Antibody variants against 5-carboxymethyl-2-hydroxymuconate isomerase

The target is 5-carboxymethyl-2-hydroxymuconate isomerase from Rhodospirillales: MPHCIVEYAAPLQNQINVSSLVDDLFSGMVDTGLFDPTTIKVRAVPSDHFKTGSDKQLYIHTTVKLLPGRSSQQKETLGQALMDIKAQALAGAAMLSVEVVDLSDAYFK

The starting antibody Fv has a heavy chain (HC) and a light chain (LC), each numbered sequentially: VH: QITLKESGPTLVKPTQTLTLTCTFSGFSDFYSLRRVSWIRQPPGKALEWLALISGRDKTSNNPSLKSRLTVTKDTSKNQVVLTMTNMDPVDTATYYCARQFLMSPDNYWGQGTLVTVSS VL: DIQMTQSPSSLSTSVGDRVTITCRASQGIVVLLAWYQQKPGKAPKLLIYEATSLMSGVASRFSGSGSGTDFTFTISSLQPEDVATYFCQQLYIPPETFGQGTKLEIK

The predicted pose of the binder on its target:
């Protein structure tokens, strides 16, 4: 039941193919074997207004929300796998981050 | 039950190009075909990882063989194809295809096919 | 590339003995390491995934431990059916390299 949410500085869409990144992140999540592939949801949302500590830096942040019960090790490994996918796609065009968090107990599907 | 099967020639002459096909069956979820690896084992020797094709249709090839290897897939046929150019007697091995997951017990190997490279 | 150094390369011991095989990665792989058993003429059989997790149907005498760079595979009491070659594999970064293997025999 994982949700993968990509928040990116809107100008990045002129430098990378965001749809391809969404596909790559989806495939990466499938390849972990942690999830039923039919339940994976990946989306990308542009930020039209943003500021970072450097005016020259674009950013792209990804949050994965997954069912509770995975170990800290499993979440770290998943996060690193998605970071690697983003690093390959971005080729230095932006600052990258990934956070993996548990869905709350009040999750309905 | 998921199964994988390698098919292709069992005898190849030096300098020829090898083409092997991995065919999947028993898959109920098409997404599980996104990442496939090729692995070989010379008789009596260690396993050697050759290449993979990911769900992004990107390939990663063993650097020692990179220019000789091409991996493609045909999702409509449940097939992944390995092409290896300029075969040499040292390439004589059993060739396996495998679907491996990073963080789950799901790990599927074909039974392997022996390819002999000789005059 | 991540090098996987497996030792020993061969081992001959008695039924009931404890067997220990090690793999060392040239850089950290977290726990993305698998252990395989391979009998002649067969594809490798996965015994342990994620360094420590035993596959369903695999005897409890098999175990794995370690994280980062140093990993250990143990057979607590060797049985005749355990005669095989054992391999580790890292699944962290392509090329997803294998250890050189350990040929296990009974005296």
């Amino acid at each position: 039941m994982p949700h993968c949410i990509v928040e990116y500085a809107a100008p990045l869409q002129n430098q990378i193919n965001v749809s391809s990144l969404v596909d790559d992140l989806f495939s990466g999540m499938v390849d972990t074997g942690l999830f039923d592939p039919t339940t994976i949801k990946v989306r990308a949302v542009p930020s039209d207004h943003f500021k970072t500590g450097s005016d020259k830096q674009l950013y792209i942040h990804t949050t994965v929300k997954l069912l509770p019960g995975r170990s800290s090790q499993q979440k770290e490994t998943l996060g690193q796998a998605l970071m690697d996918i983003k690093a390959q796609a971005l080729a230095g065009a932006a600052m990258l981050s990934v956070e993996v968090v548990d869905l709350s107990d009040a999750y309905f599907k | 039950q998921i199964t994988l099967k390698e098919s292709g020639p069992t005898l190849v002459k030096p300098t020829q190009t090898l083409t092997l096909t991995c065919t999947f069956s028993g898959f109920s979820d098409f997404y599980s075909l996104r990442r496939v690896s090729w692995i070989r084992q010379p008789p009596g020797k260690a396993l050697e990882w050759l290449a993979l094709i990911s769900g992004r249709d990107k390939t990663s090839n063993n650097p020692s063989l990179k220019s000789r290897l091409t991996v493609t897939k045909d999702t409509s046929k449940n097939q992944v194809v390995l092409t290896m150019t300029n075969m040499d007697p040292v390439d004589t091995a059993t060739y396996y295809c495998a679907r491996q997951f990073l963080m789950s017990p799901d790990n599927y190997w074909g039974q392997g096919t022996l390819v002999t490279v000789s005059s | 590339d991540i090098q996987m150094t497996q030792s020993p390369s061969s081992l001959s011991t008695s039924v009931g003995d404890r067997v220990t095989i090690t793999c060392r990665a040239s850089q950290g792989i977290v726990v993305l390491l698998a252990w395989y058993q391979q009998k002649p003429g067969k594809a490798p059989k996965l015994l342990i995934y994620e360094a420590t997790s035993l596959m369903s149907g695999v005897a409890s005498r098999f175990s794995g431990s370690g994280s980062g760079t140093d990993f250990t595979f143990t057979i607590s009491s060797l049985q005749p059916e355990d005669v095989a070659t054992y391999f580790c594999q890292q699944l962290y970064i392509p090329p997803e390299t294998f250890g050189q293997g350990t040929k296990l025999e009974i005296k």

All structures and binding effects described here are computed rather than measured.

How would HC M103L change the binder's engagement with the target? It is predicted to weaken engagement. HC M103, in CDR-H3, forms a backbone-to-backbone hydrogen bond with target T32 and packs against target T32, L34, Q74 and T77. The leucine variant cannot be placed reliably on the target, so its contacts are unknown. Leucine is also hydrophobic, but its branched shape may fit less well than the slender, flexible methionine. The starting sequence remains the working design.

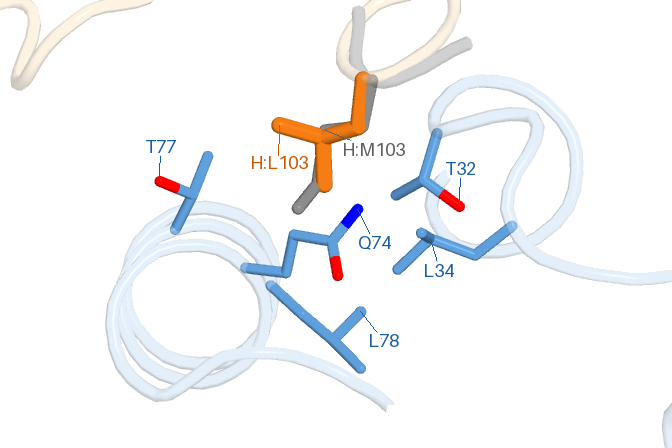
HC M103L is shown with the old side chain in gray, the new one in orange, and target T32, L34, Q74, T77 and L78 in blue. Dashes in these pictures mark polar contacts in a single prediction; the text follows the consensus of the predictions, so the two can differ.

Does LC L32S/E50N make this antibody a weaker binder of the target? Yes, it is predicted to be weaker. LC L32 in CDR-L1 rests against target T77, while LC E50 in CDR-L2 only grazes target Q74. Serine gives up hydrophobic surface and asparagine removes a charge. The variant's binding geometry is uncertain, and because the mutations come together, neither can be assigned the loss. Both are dropped.

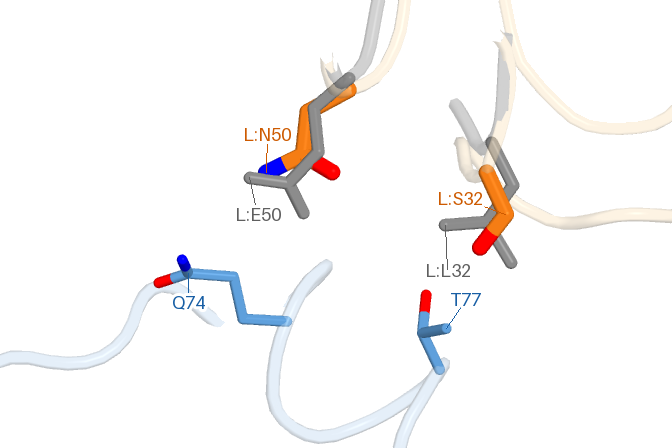
LC L32S/E50N is shown with target Q74 and T77.

Tighter or looser binding after HC L102Y? Looser, by prediction. HC L102, in CDR-H3, hydrogen bonds through its backbone to the backbone of target D31. Tyrosine could in principle make the same bond, but its bulky ring may disturb how the loop sits. No dependable model of the complex is available to check this, and leucine stays.

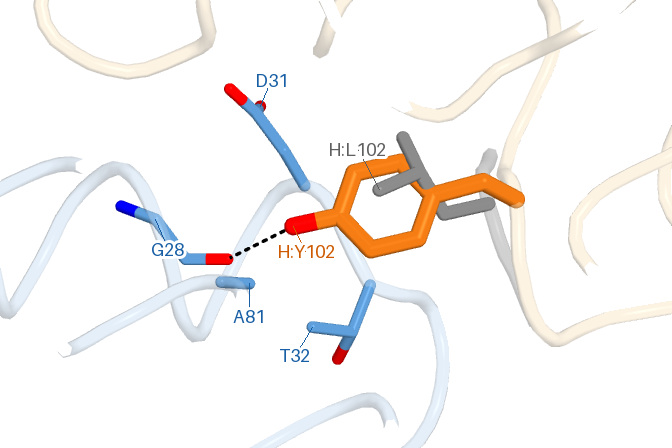
HC L102Y is shown with target G28, D31, T32 and A81.

Does the HC R99G variant show enhanced affinity over the working design? No, its predicted affinity is diminished. HC R99, at the base of CDR-H3, forms a salt bridge with target D31. Glycine has no side chain to pair with that carboxylate and also makes the backbone more flexible. Either effect could explain the loss, although the variant's position on the target is unresolved. Arginine is retained.

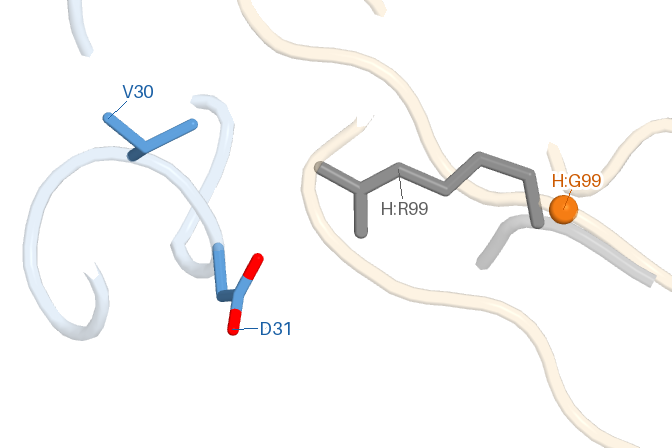
HC R99G is laid onto the earlier design's pose, with target V30 and D31.

In which direction does HC F101L shift affinity for the target? Upward; predicted affinity rises. HC F101, in CDR-H3, lies against target D31, T32 and G33. Leucine keeps the contacts with target D31 and G33 but loses T32, and HC R56 in CDR-H2 stops touching target D24. These losses do not explain the gain, though a smaller side chain may settle more easily against this stretch of the target. HC F101L enters the working design.

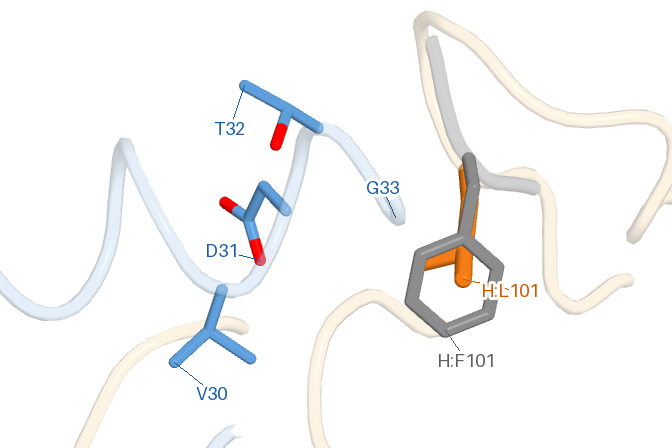
HC F101L is shown with target V30, D31, T32 and G33.

Is the LC Y92H variant predicted to bind the target more strongly? No, it appears comparable. In the working design, LC Y92 in CDR-L3 packs against target D84 and hydrogen bonds to it. The shorter histidine only brushes target Q80 and D84. Since losing the hydrogen bond makes little difference, tyrosine probably contributes little here. The mutation is not kept.

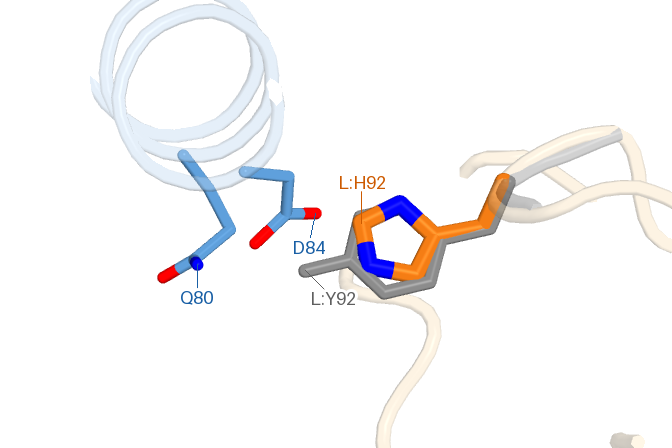
LC Y92H is shown with target Q80 and D84.

How would HC S104L change engagement with the target? It is predicted to weaken engagement greatly. HC S104, in CDR-H3, sits against target G33, a loop residue with no side chain. A small serine can lie close to such a backbone surface, whereas leucine may crowd it. That is an inference, since the variant has no trustworthy bound structure. Serine stays.

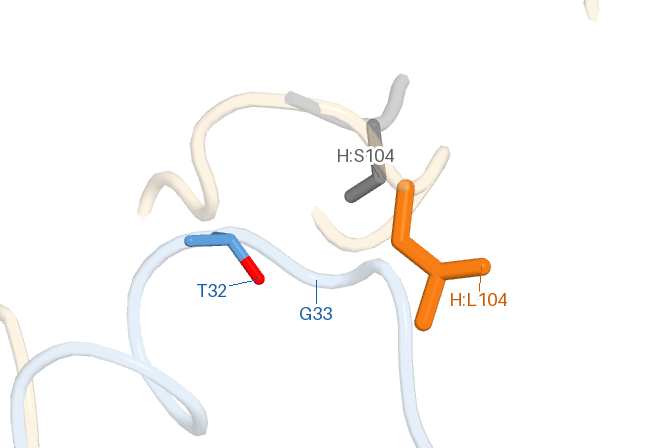
HC S104L is shown with target T32 and G33.

Does HC M103R make the antibody a weaker binder? Yes, far weaker in the prediction. HC M103 still holds its backbone bond to target T32 and nestles among target T32, L34, Q74 and T77. Where arginine would sit is unclear, but a charged group is probably costly to bury in this partly nonpolar site. Together with the leucine trial, this suggests that both shape and hydrophobicity matter. The working design keeps methionine.

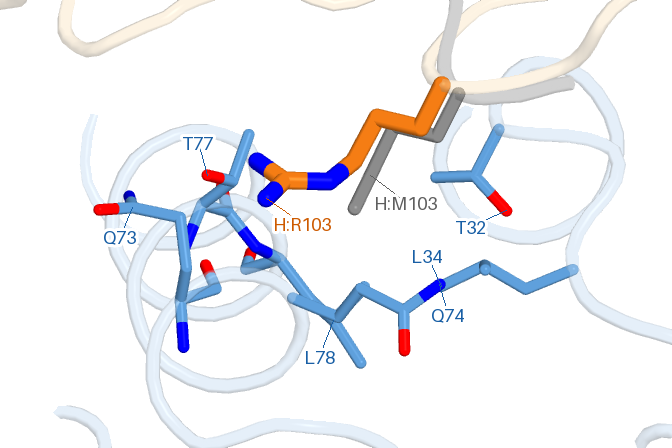
HC M103R is laid onto the earlier design's pose, with target T32, L34, Q73, Q74, T77 and L78.

Tighter or looser binding after HC L102V? Looser, as modelled. In the working design, HC L102 both packs against target D31 and bonds to its backbone, and valine does the same. Elsewhere, HC Y31 in CDR-H1 gains contact with target T38, and HC R56 with target D23. The contacts therefore do not account for the decline. Valine branches close to the backbone and may support the loop's shape less well, and the mutation is dropped.

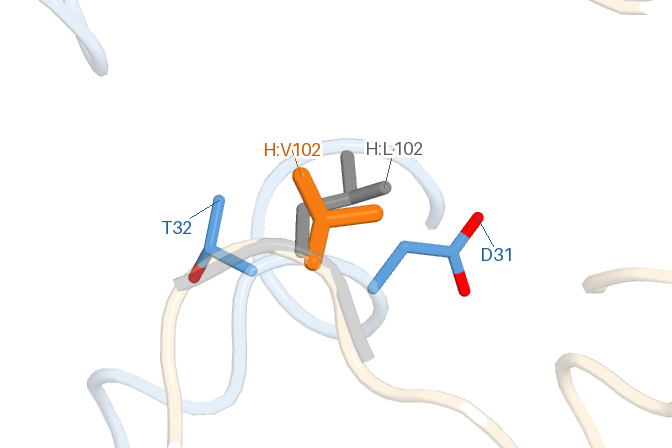
HC L102V is shown with target D31 and T32.

Does the LC V31I variant show enhanced affinity over the working design? No, computed affinity is comparable. Valine and isoleucine both lean on target Q73 from CDR-L1. In the variant, HC M103 also reaches target L78, LC V30 meets target E76, and LC E50 hydrogen bonds to target Q74. The slightly larger side chain seems tolerated, but the added contacts bring no clear benefit. Valine stays.

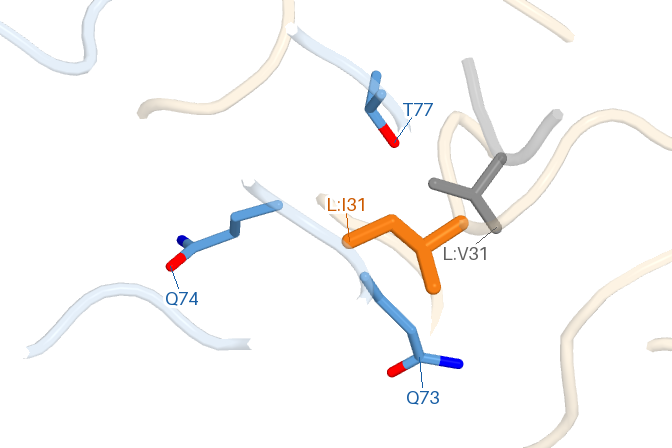
LC V31I is shown with target Q73, Q74 and T77.

Which way does HC G55A shift affinity? Downward; affinity is expected to drop. HC G55, in CDR-H2, makes only glancing contact with target S27. Alanine packs against target V30, while HC R56 gains contact with target D23 and HC L102 with target T32. These gains leave the result unexplained. One possibility is that a methyl group adds too little packing to repay the loss of glycine's backbone freedom. Alanine is not adopted.

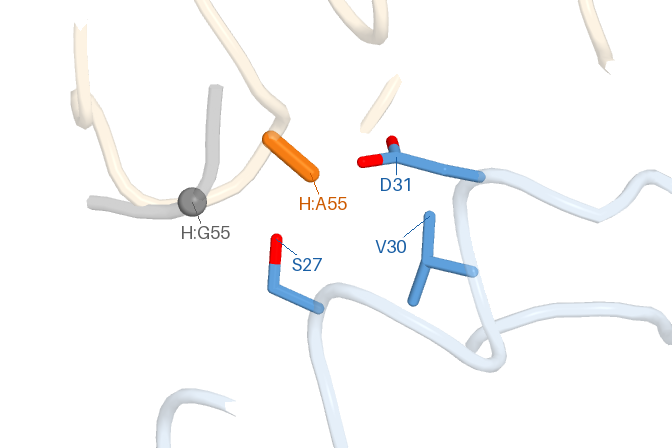
HC G55A is shown with target S27, V30 and D31.

Is the HC K58H variant predicted to bind more strongly? No, it is predicted to bind more weakly. HC K58, in CDR-H2, forms a salt bridge with target D24, which the mostly neutral histidine replaces with a hydrogen bond. HC R56 takes up a salt bridge to target D24 and touches target D23, and HC L102 meets target T32, but LC Y92 loses its hydrogen bond to target D84. The rearrangement apparently does not make up for lysine's charge and reach. Lysine is retained.

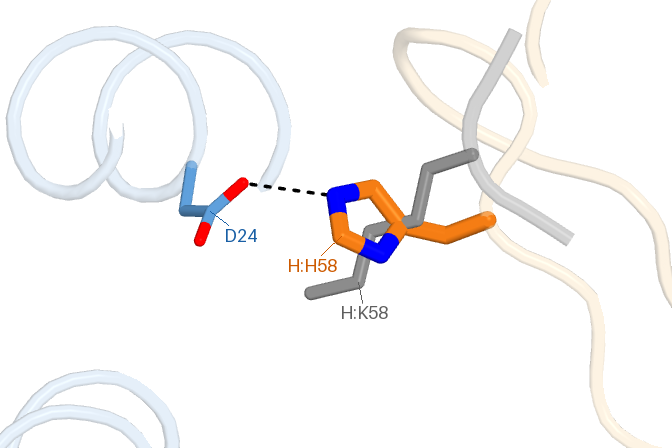
HC K58H is shown with target D24.

How would HC L102A change engagement with the target? Predicted engagement weakens sharply. Leucine supplies packing and a backbone hydrogen bond at target D31, whereas the alanine variant cannot be positioned with any certainty. Tyrosine, valine and alanine all fall short here, the smallest by the most. This suggests that leucine's size and shape help hold CDR-H3 in place, even though the hydrogen bond belongs to the backbone. The working design is unchanged.

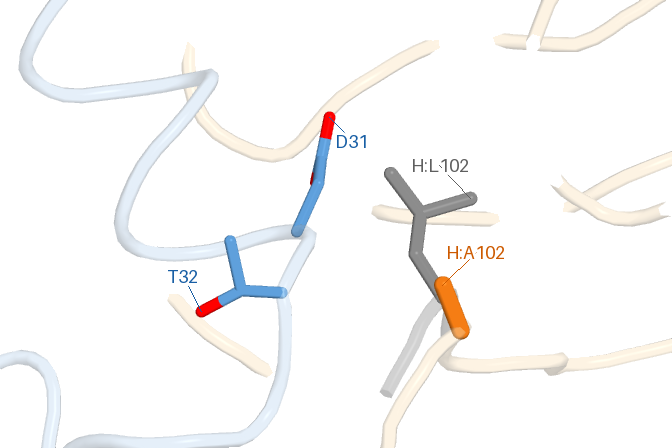
HC L102A is shown with target D31 and T32.

Does LC Y92R make the antibody a weaker binder? No, it is predicted to be a much stronger one. Tyrosine's hydrogen bond and packing at target D84 give way to a salt bridge with that residue, and arginine also lies against target Q80. These target residues are about a helical turn apart, so a long, positive side chain can run past the glutamine and end at the carboxylate. The charge pairing probably drives the gain. LC Y92R joins HC F101L in the working design.

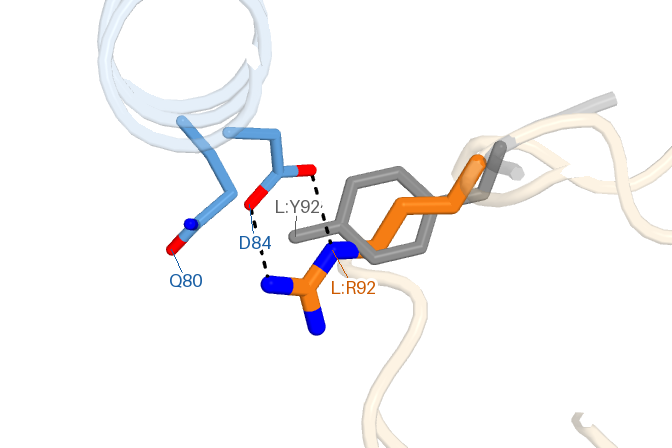
LC Y92R is shown with target Q80 and D84.

Tighter or looser binding after HC G55Y/R56N? Tighter, by prediction. Beforehand, HC G55 scarcely reaches target S27 and HC R56 forms a salt bridge with target D23. Tyrosine now spreads across target F26, S27 and V30 and makes a backbone-mediated hydrogen bond with target D31. Asparagine trades the salt bridge for hydrogen bonds to target D23, D24 and S27, including a backbone-mediated bond with S27, and packs against D23 and S27.

In CDR-H1, HC R34 gains contact with target P37 and HC R35 gains a backbone-mediated hydrogen bond with target D31, while HC Y31 leaves target F26. An aromatic ring beside a compact amide plausibly suits this helix face, which mixes nonpolar and polar groups. Neither mutation is tested alone, so the credit belongs to the pair, and both are carried forward.

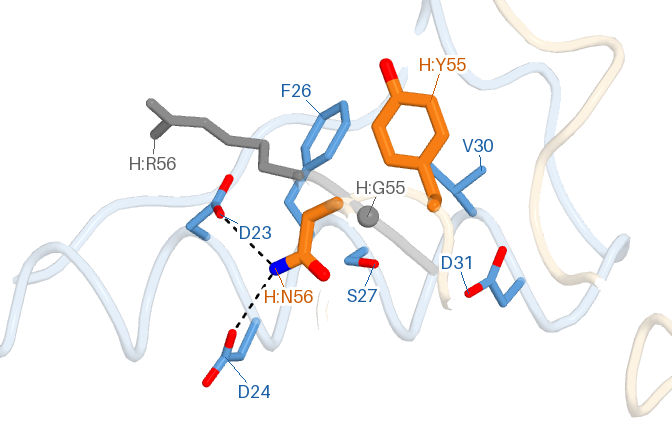
HC G55Y/R56N is shown with target D23, D24, F26, S27, V30 and D31.

Does the LC R92D variant show enhanced affinity over the working design? No, predicted affinity is greatly diminished. Arginine's salt bridge with target D84 and its packing against target Q80 disappear, and aspartate places a negative charge near that of D84. LC V30 also loses contact with target T77. With tyrosine and histidine about equal, arginine far ahead and aspartate far behind arginine, charge is the likeliest explanation at this position. Arginine stays.

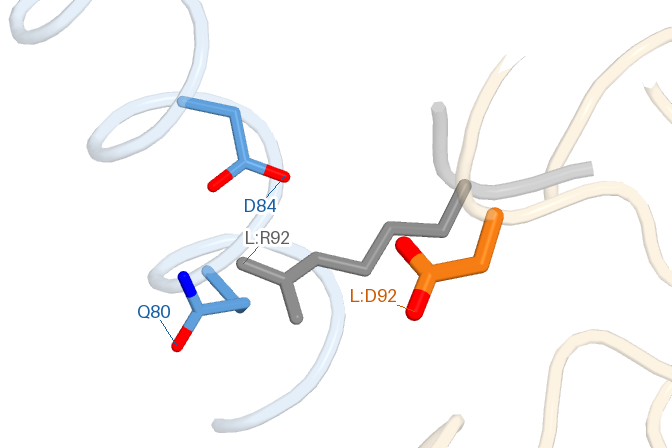
LC R92D is shown with target Q80 and D84.

The best design overall carries HC G55Y/R56N/F101L and LC Y92R. Its interface is modelled with confidence, and it is predicted to bind far better than the start. Its sequence is: VH: QITLKESGPTLVKPTQTLTLTCTFSGFSDFYSLRRVSWIRQPPGKALEWLALISYNDKTSNNPSLKSRLTVTKDTSKNQVVLTMTNMDPVDTATYYCARQLLMSPDNYWGQGTLVTVSS VL: DIQMTQSPSSLSTSVGDRVTITCRASQGIVVLLAWYQQKPGKAPKLLIYEATSLMSGVASRFSGSGSGTDFTFTISSLQPEDVATYFCQQLRIPPETFGQGTKLEIK

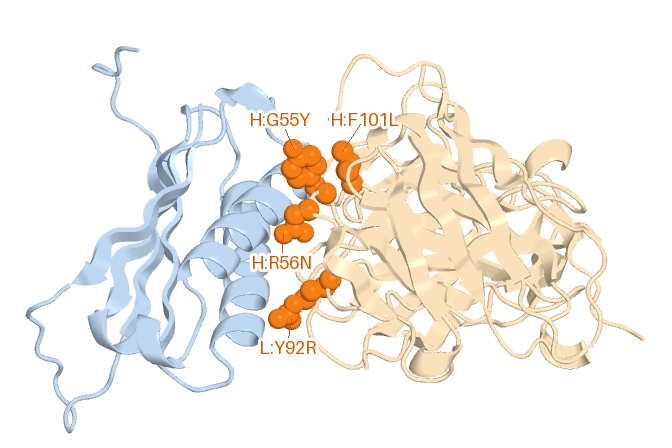
The whole final complex is shown with the target in pale blue, the binder in pale orange, and the side chains that differ from the start as orange spheres.

Against this target, the predictions favor a CDR-H3 that bonds to the backbone of target D31 and T32 and fits closely around target G33. They prefer leucine at HC 101 and HC 102, a small serine at HC 104, and a flexible, hydrophobic methionine at HC 103 that reaches target L34, Q74, T77 and L78. They also prefer arginine to glycine at HC 99, although its salt bridge is absent from the final model.

Around that loop, the predictions favor long, positive side chains facing the target's acids, with LC R92 at target D84 and HC K58 at target D24. The pair HC Y55 and N56 provides aromatic packing and hydrogen bonds along the target helix from D23 to D31, while the aliphatic LC V30, V31 and L32 cover the target helix from Q73 to Q80. The predictions argue against a negative charge at LC 92, branching or charge at HC 103, bulk at HC 104, a larger or smaller residue at HC 102, alanine at HC 55, histidine at HC 58, and the combination LC L32S/E50N.